The target is an RNA polymerase sigma-70 region 4 domain-containing protein from Acetobacterium.

Target sequence: MKTLKHQITQLDGQIFRNTQYRRHYQNRLAQIDGDTEATARRCQNRIDRLTDQIEADQHQVERLQARMIDLIEGLGDRRIQEILTRRYVGNESFETIAAAMHYDLRWVYRLHQQGLRLINPLEAA

Starting nanobody, numbered sequentially along its chain: QVQLQESGGGLVQAGGSLRLSCAASGFTFSSSYMGWYRQAPGKEREFVAWISSLGITLYADSVKGRFTISRDNAKNTVYLQMNSLKPEDTAVYYCARTLGFGPNSVAYWGQGTQVTVSS

The predicted pose of the binder on its target:
């Protein structure tokens, strides 16, 4: 779980950054009243490359989430399965999870930590 | 060949209920993740509900407490029970087979069924 979470976090940061870069070039392209097709072409090529990278990274995040779902569904405790699914697939805050499951927040944290202890050895295998 | 066939859409008054069904074929339904998405005119397709192969459910905040996703593995069918419908629920509703979570993880889309909620 920790390794998959770290990979997803790195990819999310990369997606965020590249989305901002793409927006910058999209704005520049919309403002180019230029005489040269070469300048517009270079700008569009950067947009296209960033779009391809963002899409590839999004697919990788979703593949890592699918792998996490498979690991979570191998666990034997339904409470832990639901917390981990809501947290890592649904991207819900711990506060949202606690409200939805009618648990106090400290109980959610305990079950989450127990879930990580169960998952981490399976991920390494 | 994968097929997803939605049914149960229609016109309903605000406060009413509808039940959508999605009959699936061409893949191993019992081990698959399934979802419902919707698209209102002029808007992007948005997540509504998701169900894992073990029956764990996730919902968009806008439908929590009103909508229920369920599955029947014996009939290869996923359902969306929609209660307390509002005009803002008006959209085309799509059944989806997913590989994970999010629209980029959708492997196959259904054809969609129109839901119209009148005030």
């Amino acid at each position: 779980m920790k390794t998959l979470k770290h990979q997803i976090t790195q990819l999310d940061g990369q997606i965020f950054r590249n989305t901002q870069y793409r927006r910058h070039y999209q704005n520049r392209l919309a403002q180019i009243d230029g005489d040269t097709e070469a300048t517009a072409r270079r700008c569009q090529n950067r947009i296209d490359r960033l779009t391809d990278q963002i899409e590839a990274d999004q697919h990788q995040v979703e593949r890592l989430q699918a792998r996490m779902i498979d690991l979570i569904e191998g666990l034997g405790d339904r409470r832990i399965q639901e917390i981990l699914t809501r947290r890592y697939v649904g991207n819900e805050s711990f506060e949202t999870i606690a409200a939805a499951m009618h648990y106090d927040l400290r109980w959610v944290y305990r079950l989450h930590q127990q879930g990580l202890r169960l998952i981490n050895p399976l991920e390494a295998a | 060949q994968v097929q997803l066939q939605e049914s149960g859409g229609g016109l309903v008054q605000a406060g009413g209920s509808l039940r959508l069904s999605c009959a699936a074929s061409g893949f191993t339904f019992s081990s698959s993740y399934m979802g419902w998405y919707r698209q209102a005119p002029g808007k992007e397709r948005e997540f509504v509900a998701w169900i894992s192969s073990l029956g764990i459910t996730l919902y968009a905040d806008s439908v929590k407490g009103r909508f229920t996703i369920s599955r029947d593995n014996a009939k290869n069918t996923v359902y969306l029970q929609m209660n307390s419908l509002k005009p803002e629920d008006t959209a085309v509703y799509y059944c989806a087979r997913t590989l994970g979570f999010g629209p980029n993880s959708v492997a196959y889309w259904g054809q969609g069924t129109q839901v119209t909620v009148s005030s």

All structures and binding effects described here are computed, and would need to be confirmed by experiment.

The first variant makes the substitution I56->Y in the binder's CDR2, where isoleucine rests against target R78, E82 and T85. For the binder in complex with the target, this is predicted to be a strongly affinity-reducing change. No reliable pose emerges, perhaps because tyrosine is too large for the space. The starting design remains the running best.

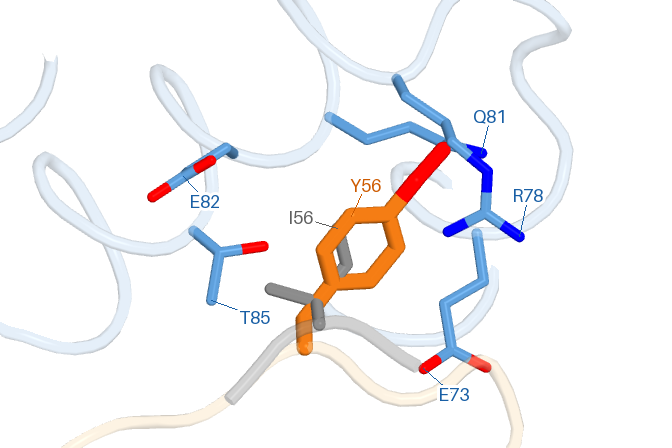
Binder I56->Y near target R78, E82 and T85, with the old side chain gray, the new one orange and target residues blue. Each close-up shows one of several predicted models, with close polar atoms joined by dashes; the text follows the consensus of the predictions, so the two can differ.

L54->F, also in CDR2, replaces a leucine that lies against target E73. My guess from the modelling is that it weakens binding, and it is set aside. The variant cannot be placed with confidence, so a poor fit of the rigid ring is only a possibility.

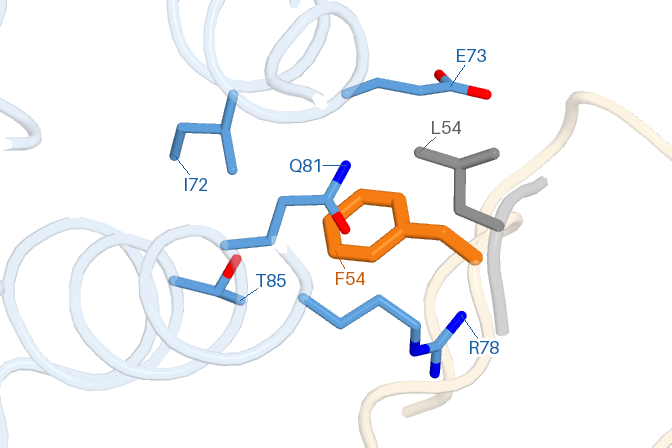
Binder L54->F beside target E73, R78 and Q81.

The next variant combines L54->F with L99->E and N104->D in CDR3. Binder L54 contacts target E73, L99 grazes target A66, and N104 lies against target E62. In the calculations, the combination appears to compromise binding severely and is dropped. There is no dependable structure, but new carboxylates near target E62 could add charge repulsion to the cost of the phenylalanine.

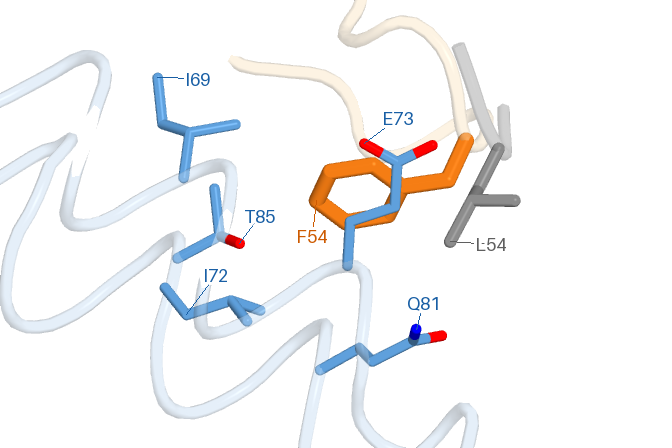
The binder's L54->F substitution among target I69, E73 and Q81.

L54->M, F101->M and S105->Y are then made together. Binder L54 meets target E73, F101 in CDR3 covers target V89, and S105 touches target E62 and hydrogen-bonds to it through the backbone. The change is predicted to be strongly affinity-reducing and is not kept. Without a credible pose, the effects of losing one ring, adding another and altering position 54 cannot be separated.

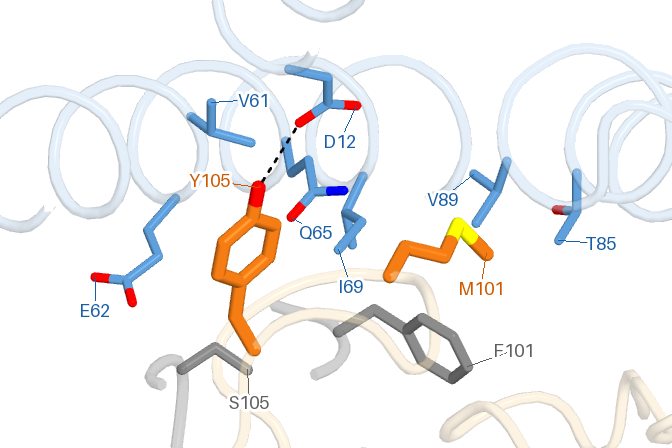
Binder F101->M and S105->Y with target E62, Q65 and V89.

S53->Y replaces a CDR2 serine that hydrogen-bonds to target E73. I expect from the prediction that this weakens binding, so serine stays. The bound arrangement is uncertain, but tyrosine carries its hydroxyl much farther from the backbone and probably cannot reproduce the short-range bond.

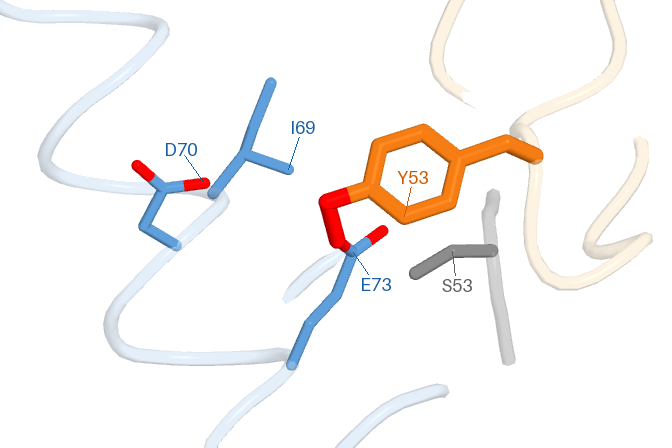
Binder S53->Y near target I69, D70 and E73.

Another variant joins L54->I in CDR2 with L99->S and V106->T in CDR3. Beforehand, L54 contacts target E73, L99 skims target A66, and V106 has no consistent partner. The set appears to boost predicted binding and becomes the running best.

Binder I54 retains target E73, reaches target Q81 and forms a backbone hydrogen bond with target R78. S99 settles against target E62, to which T106 now hydrogen-bonds. Binder N104 also engages target D12 and I15, S105 trades its bond with target E62 for one with Q65, and W50 loses target I69. Threonine adds a hydroxyl to a valine-like shape, which plausibly suits a nearby carboxylate, although no single substitution can be credited.

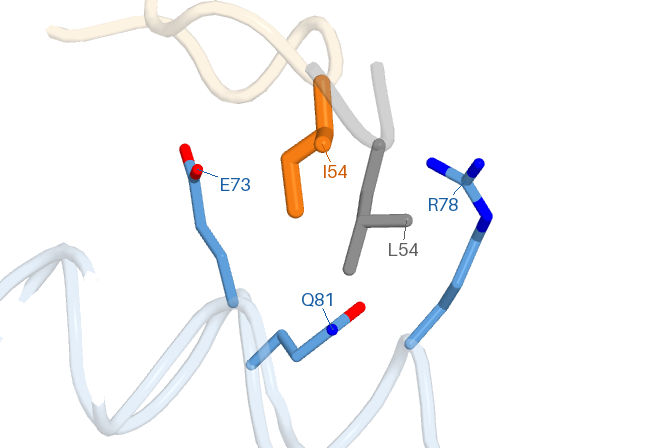
Binder L54->I with target E73, R78 and Q81.

On this background come S99->A, N104->T and S105->T, all in CDR3. S99 touches target E62, N104 hydrogen-bonds to target D12 and leans on target I15, and S105 hydrogen-bonds to target Q65. In the modelled complex this is an affinity-enhancing change, and all three substitutions are carried forward.

Binder A99 stays against target E62, while T104 hydrogen-bonds to target Q58 and T105 to target E62. T106 adds a backbone bond to that same glutamate, W50 regains target I69, and I56 contacts target R78. The branched threonines may steady the loop while still offering hydrogen bonds, though their contribution is not isolated.

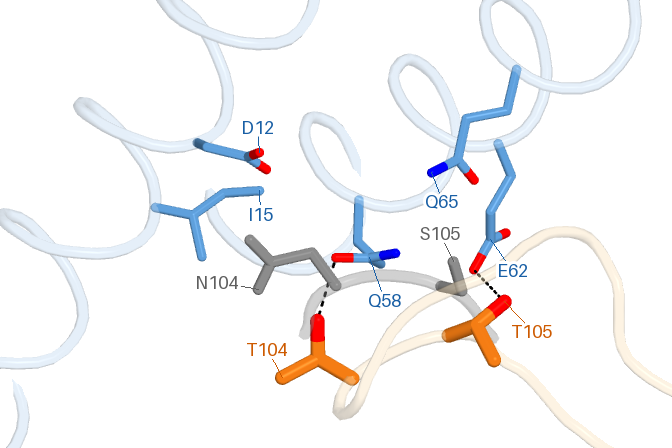
Binder N104->T and S105->T near target D12, I15, Q58, E62 and Q65.

W50->V shrinks the CDR2 tryptophan that sits against target I69. My reading of the prediction is that it greatly weakens binding, and tryptophan is retained. No convincing complex results, and valine is probably too short to replace the broad nonpolar face of the indole.

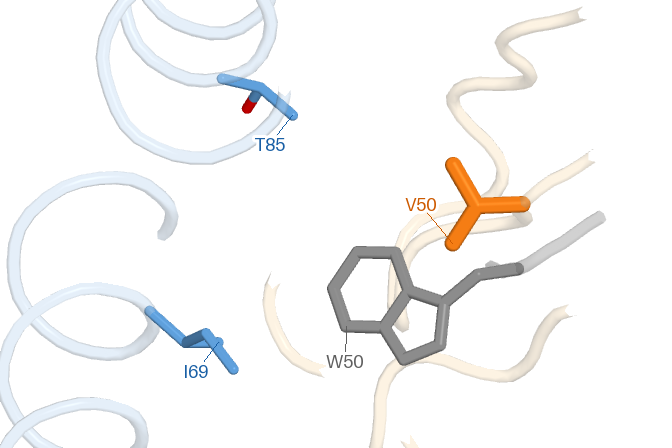
Binder W50->V opposite target I69 and T85.

Y33->L in CDR1 is next paired with T104->G and T105->S. The tyrosine contacts target I69, and the threonines hydrogen-bond to target Q58 and E62, respectively. The variant appears to compromise computed binding and is not adopted.

Binder L33 still meets target I69, but G104 and S105 only brush the target. W50 gains target T85 and V89, whereas I56 loses target R78, and the backbone bonds from F101 to target Q65 and from T106 to target E62 disappear. A looser CDR3 would fit these losses, though the leucine may also contribute.

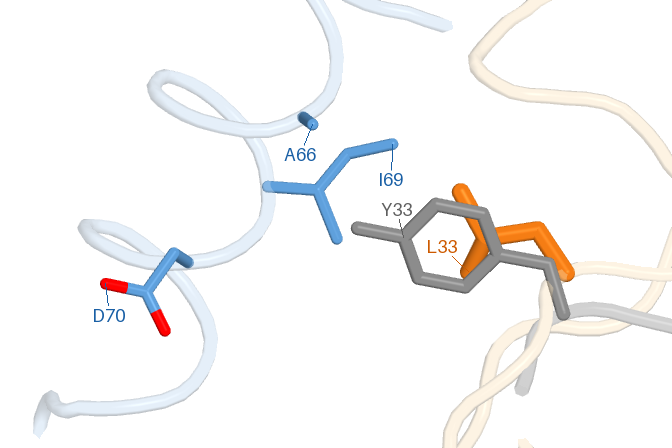
Binder Y33->L beside target A66, I69 and D70.

S52->N, I54->D and F101->N alter CDR2 and CDR3 together. S52 lightly touches target E73, while I54 rests on it and makes a backbone bond to target R78. F101 covers target V89 and G90 and makes a backbone bond to target Q65. This is predicted to be a sharply affinity-reducing change, leaving the running best in place. The pose is unresolved, but removing hydrophobic surface and putting an acid beside target E73 are both plausible costs.

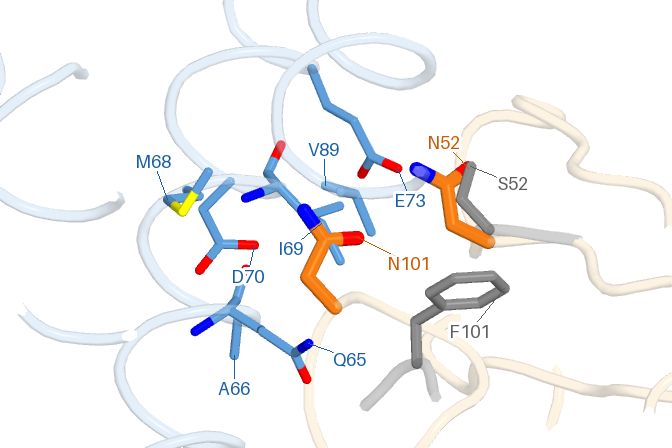
Binder F101->N and S52->N, laid onto the earlier design's pose, near target Q65, E73 and V89.

The following variant carries I54->H, G100->Y and T104->L. Binder I54 engages target E73 and R78, G100 in CDR3 sits just within reach of target E62 and Q65, and T104 hydrogen-bonds to target Q58. My guess from the calculations is that binding weakens greatly, and none of these is kept. No trustworthy pose shows why, although tyrosine may crowd the glycine site and leucine cannot form a side-chain hydrogen bond.

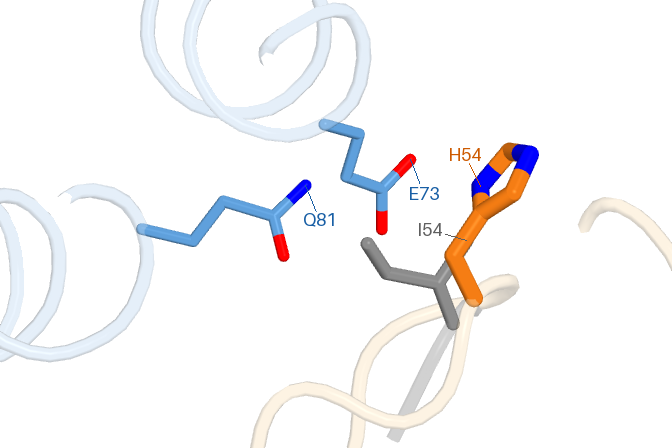
Binder I54->H with target E73 and Q81.

Y33->K changes only the CDR1 residue lying against target I69. It appears to be about neutral for predicted binding, so the running best keeps tyrosine. Lysine preserves the I69 contact and forms salt bridges with target D70 and E73. Binder W50 gains target T85, I54 gains target Q81, and S53 adds a backbone bond to target E73. However, A99 loses target E62 and T104 loses its bond to target Q58. These losses, or the cost of taking a charge out of water, may offset the gains.

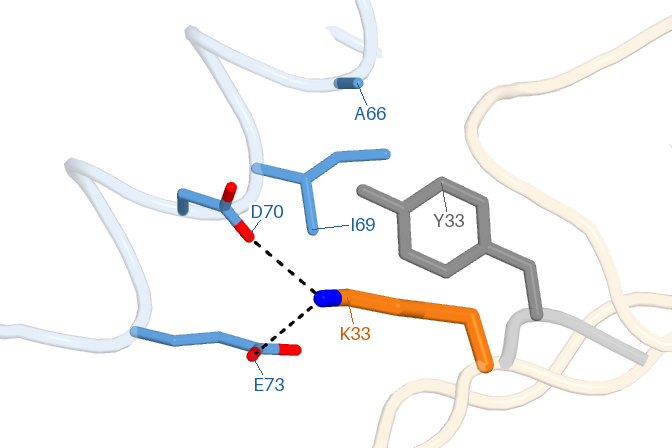
Binder Y33->K facing target I69, D70 and E73.

Y33->R replaces the same tyrosine, on target I69, with arginine. For the bound nanobody this is predicted to be an affinity-enhancing change, and it becomes the running best. Like lysine, arginine keeps target I69 and forms salt bridges with target D70 and E73. Binder W50 again gains target T85 and I54 gains target Q81, while T104 shifts its hydrogen bond from target Q58 to E62 and T106 loses its backbone bond to that glutamate. Since lysine brings no net benefit, charge alone seems insufficient. The longer reach and broad guanidinium group of arginine may span the acids with better geometry.

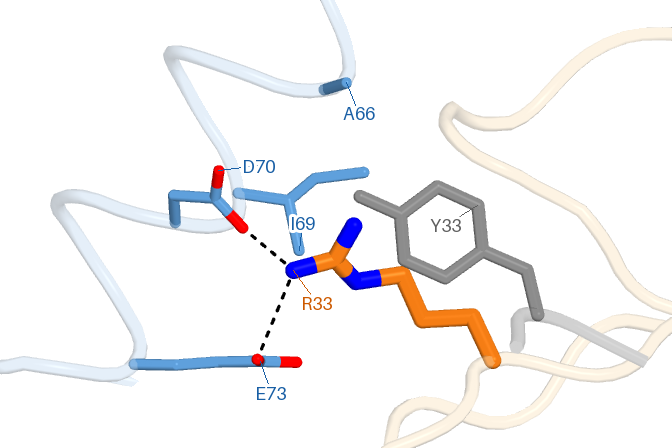
Binder Y33->R facing target I69, D70 and E73.

R33->W, S52->P and T104->G then touch all three CDRs. R33 contacts target I69 and pairs with target D70 and E73, S52 grazes target E73, and T104 lies against target E62 and hydrogen-bonds to it. I expect from the modelling that binding is much weaker, and the variant is discarded. Its placement is unreliable, but tryptophan cannot form salt bridges, proline may distort CDR2 and glycine removes a hydroxyl, any of which could matter.

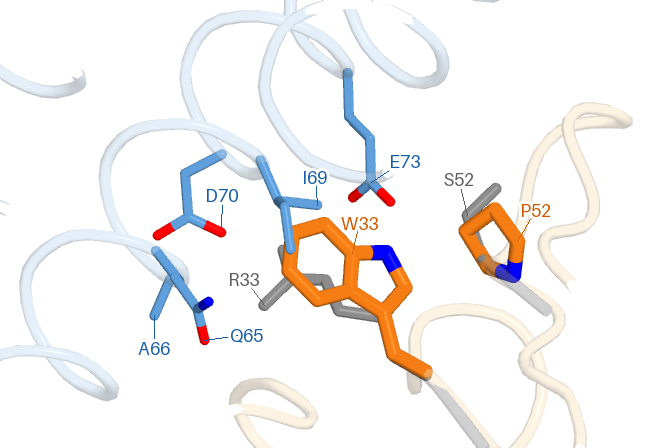
Binder R33->W and S52->P, laid onto the earlier design's pose, near target I69, D70 and E73.

I56->F replaces the CDR2 isoleucine nestled among target R78, Q81, E82 and T85. In the calculations it appears to compromise binding, and isoleucine stays. Phenylalanine keeps these partners except R78, but binder W50 loses target T85, and L58 loses target T85 and R86. Meanwhile F101 gains target Q65 and I69, and T104 touches target Q58. Together with the tyrosine result, this suggests that a ring at position 56 disturbs the fit of CDR2.

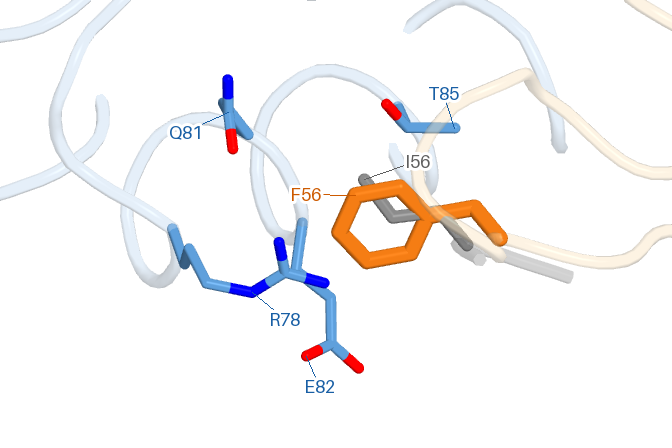
Binder I56->F among target R78, Q81, E82 and T85.

The best design overall is therefore the one reached with Y33->R, which also carries L54->I, L99->A, N104->T, S105->T and V106->T relative to the start. It is predicted to bind far better than the starting nanobody, with moderate confidence in its modelled interface.

Final sequence: QVQLQESGGGLVQAGGSLRLSCAASGFTFSSSRMGWYRQAPGKEREFVAWISSIGITLYADSVKGRFTISRDNAKNTVYLQMNSLKPEDTAVYYCARTAGFGPTTTAYWGQGTQVTVSS

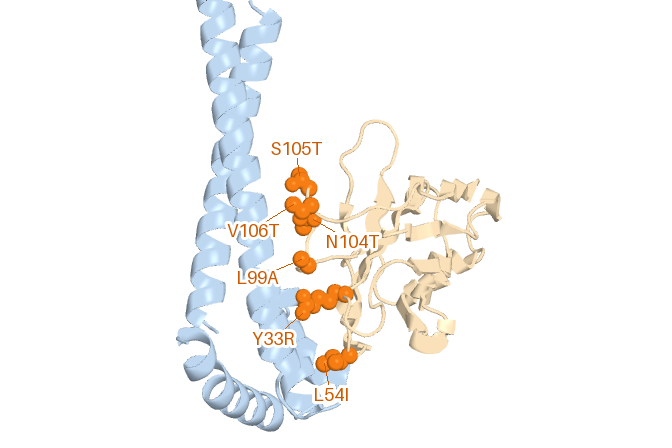
The whole final complex, with the target pale blue, the binder pale orange and side chains that differ from the start as orange spheres.

The predictions favor a binder that combines nonpolar packing with polar partners for the target's acids. Binder W50 lies on target I69 and T85, I54 and I56 fit against the surface from target E73 to T85, and L58 and F101 cover the area around target V89. Arginine is preferred at binder position 33, facing target D70 and E73, with a small serine at 53 bonding to target E73. In CDR3, the favored set is alanine at 99 with threonines at 104 to 106, which hydrogen-bond to target H59 and E62.

The single substitutions argue against aromatic rings at binder positions 53, 54 and 56, and against a small residue in place of W50. More tentatively, because the evidence comes from combined substitutions, the predictions disfavor acids near target E62 or E73, glycine at binder position 104 and loss of the binder's F101 ring.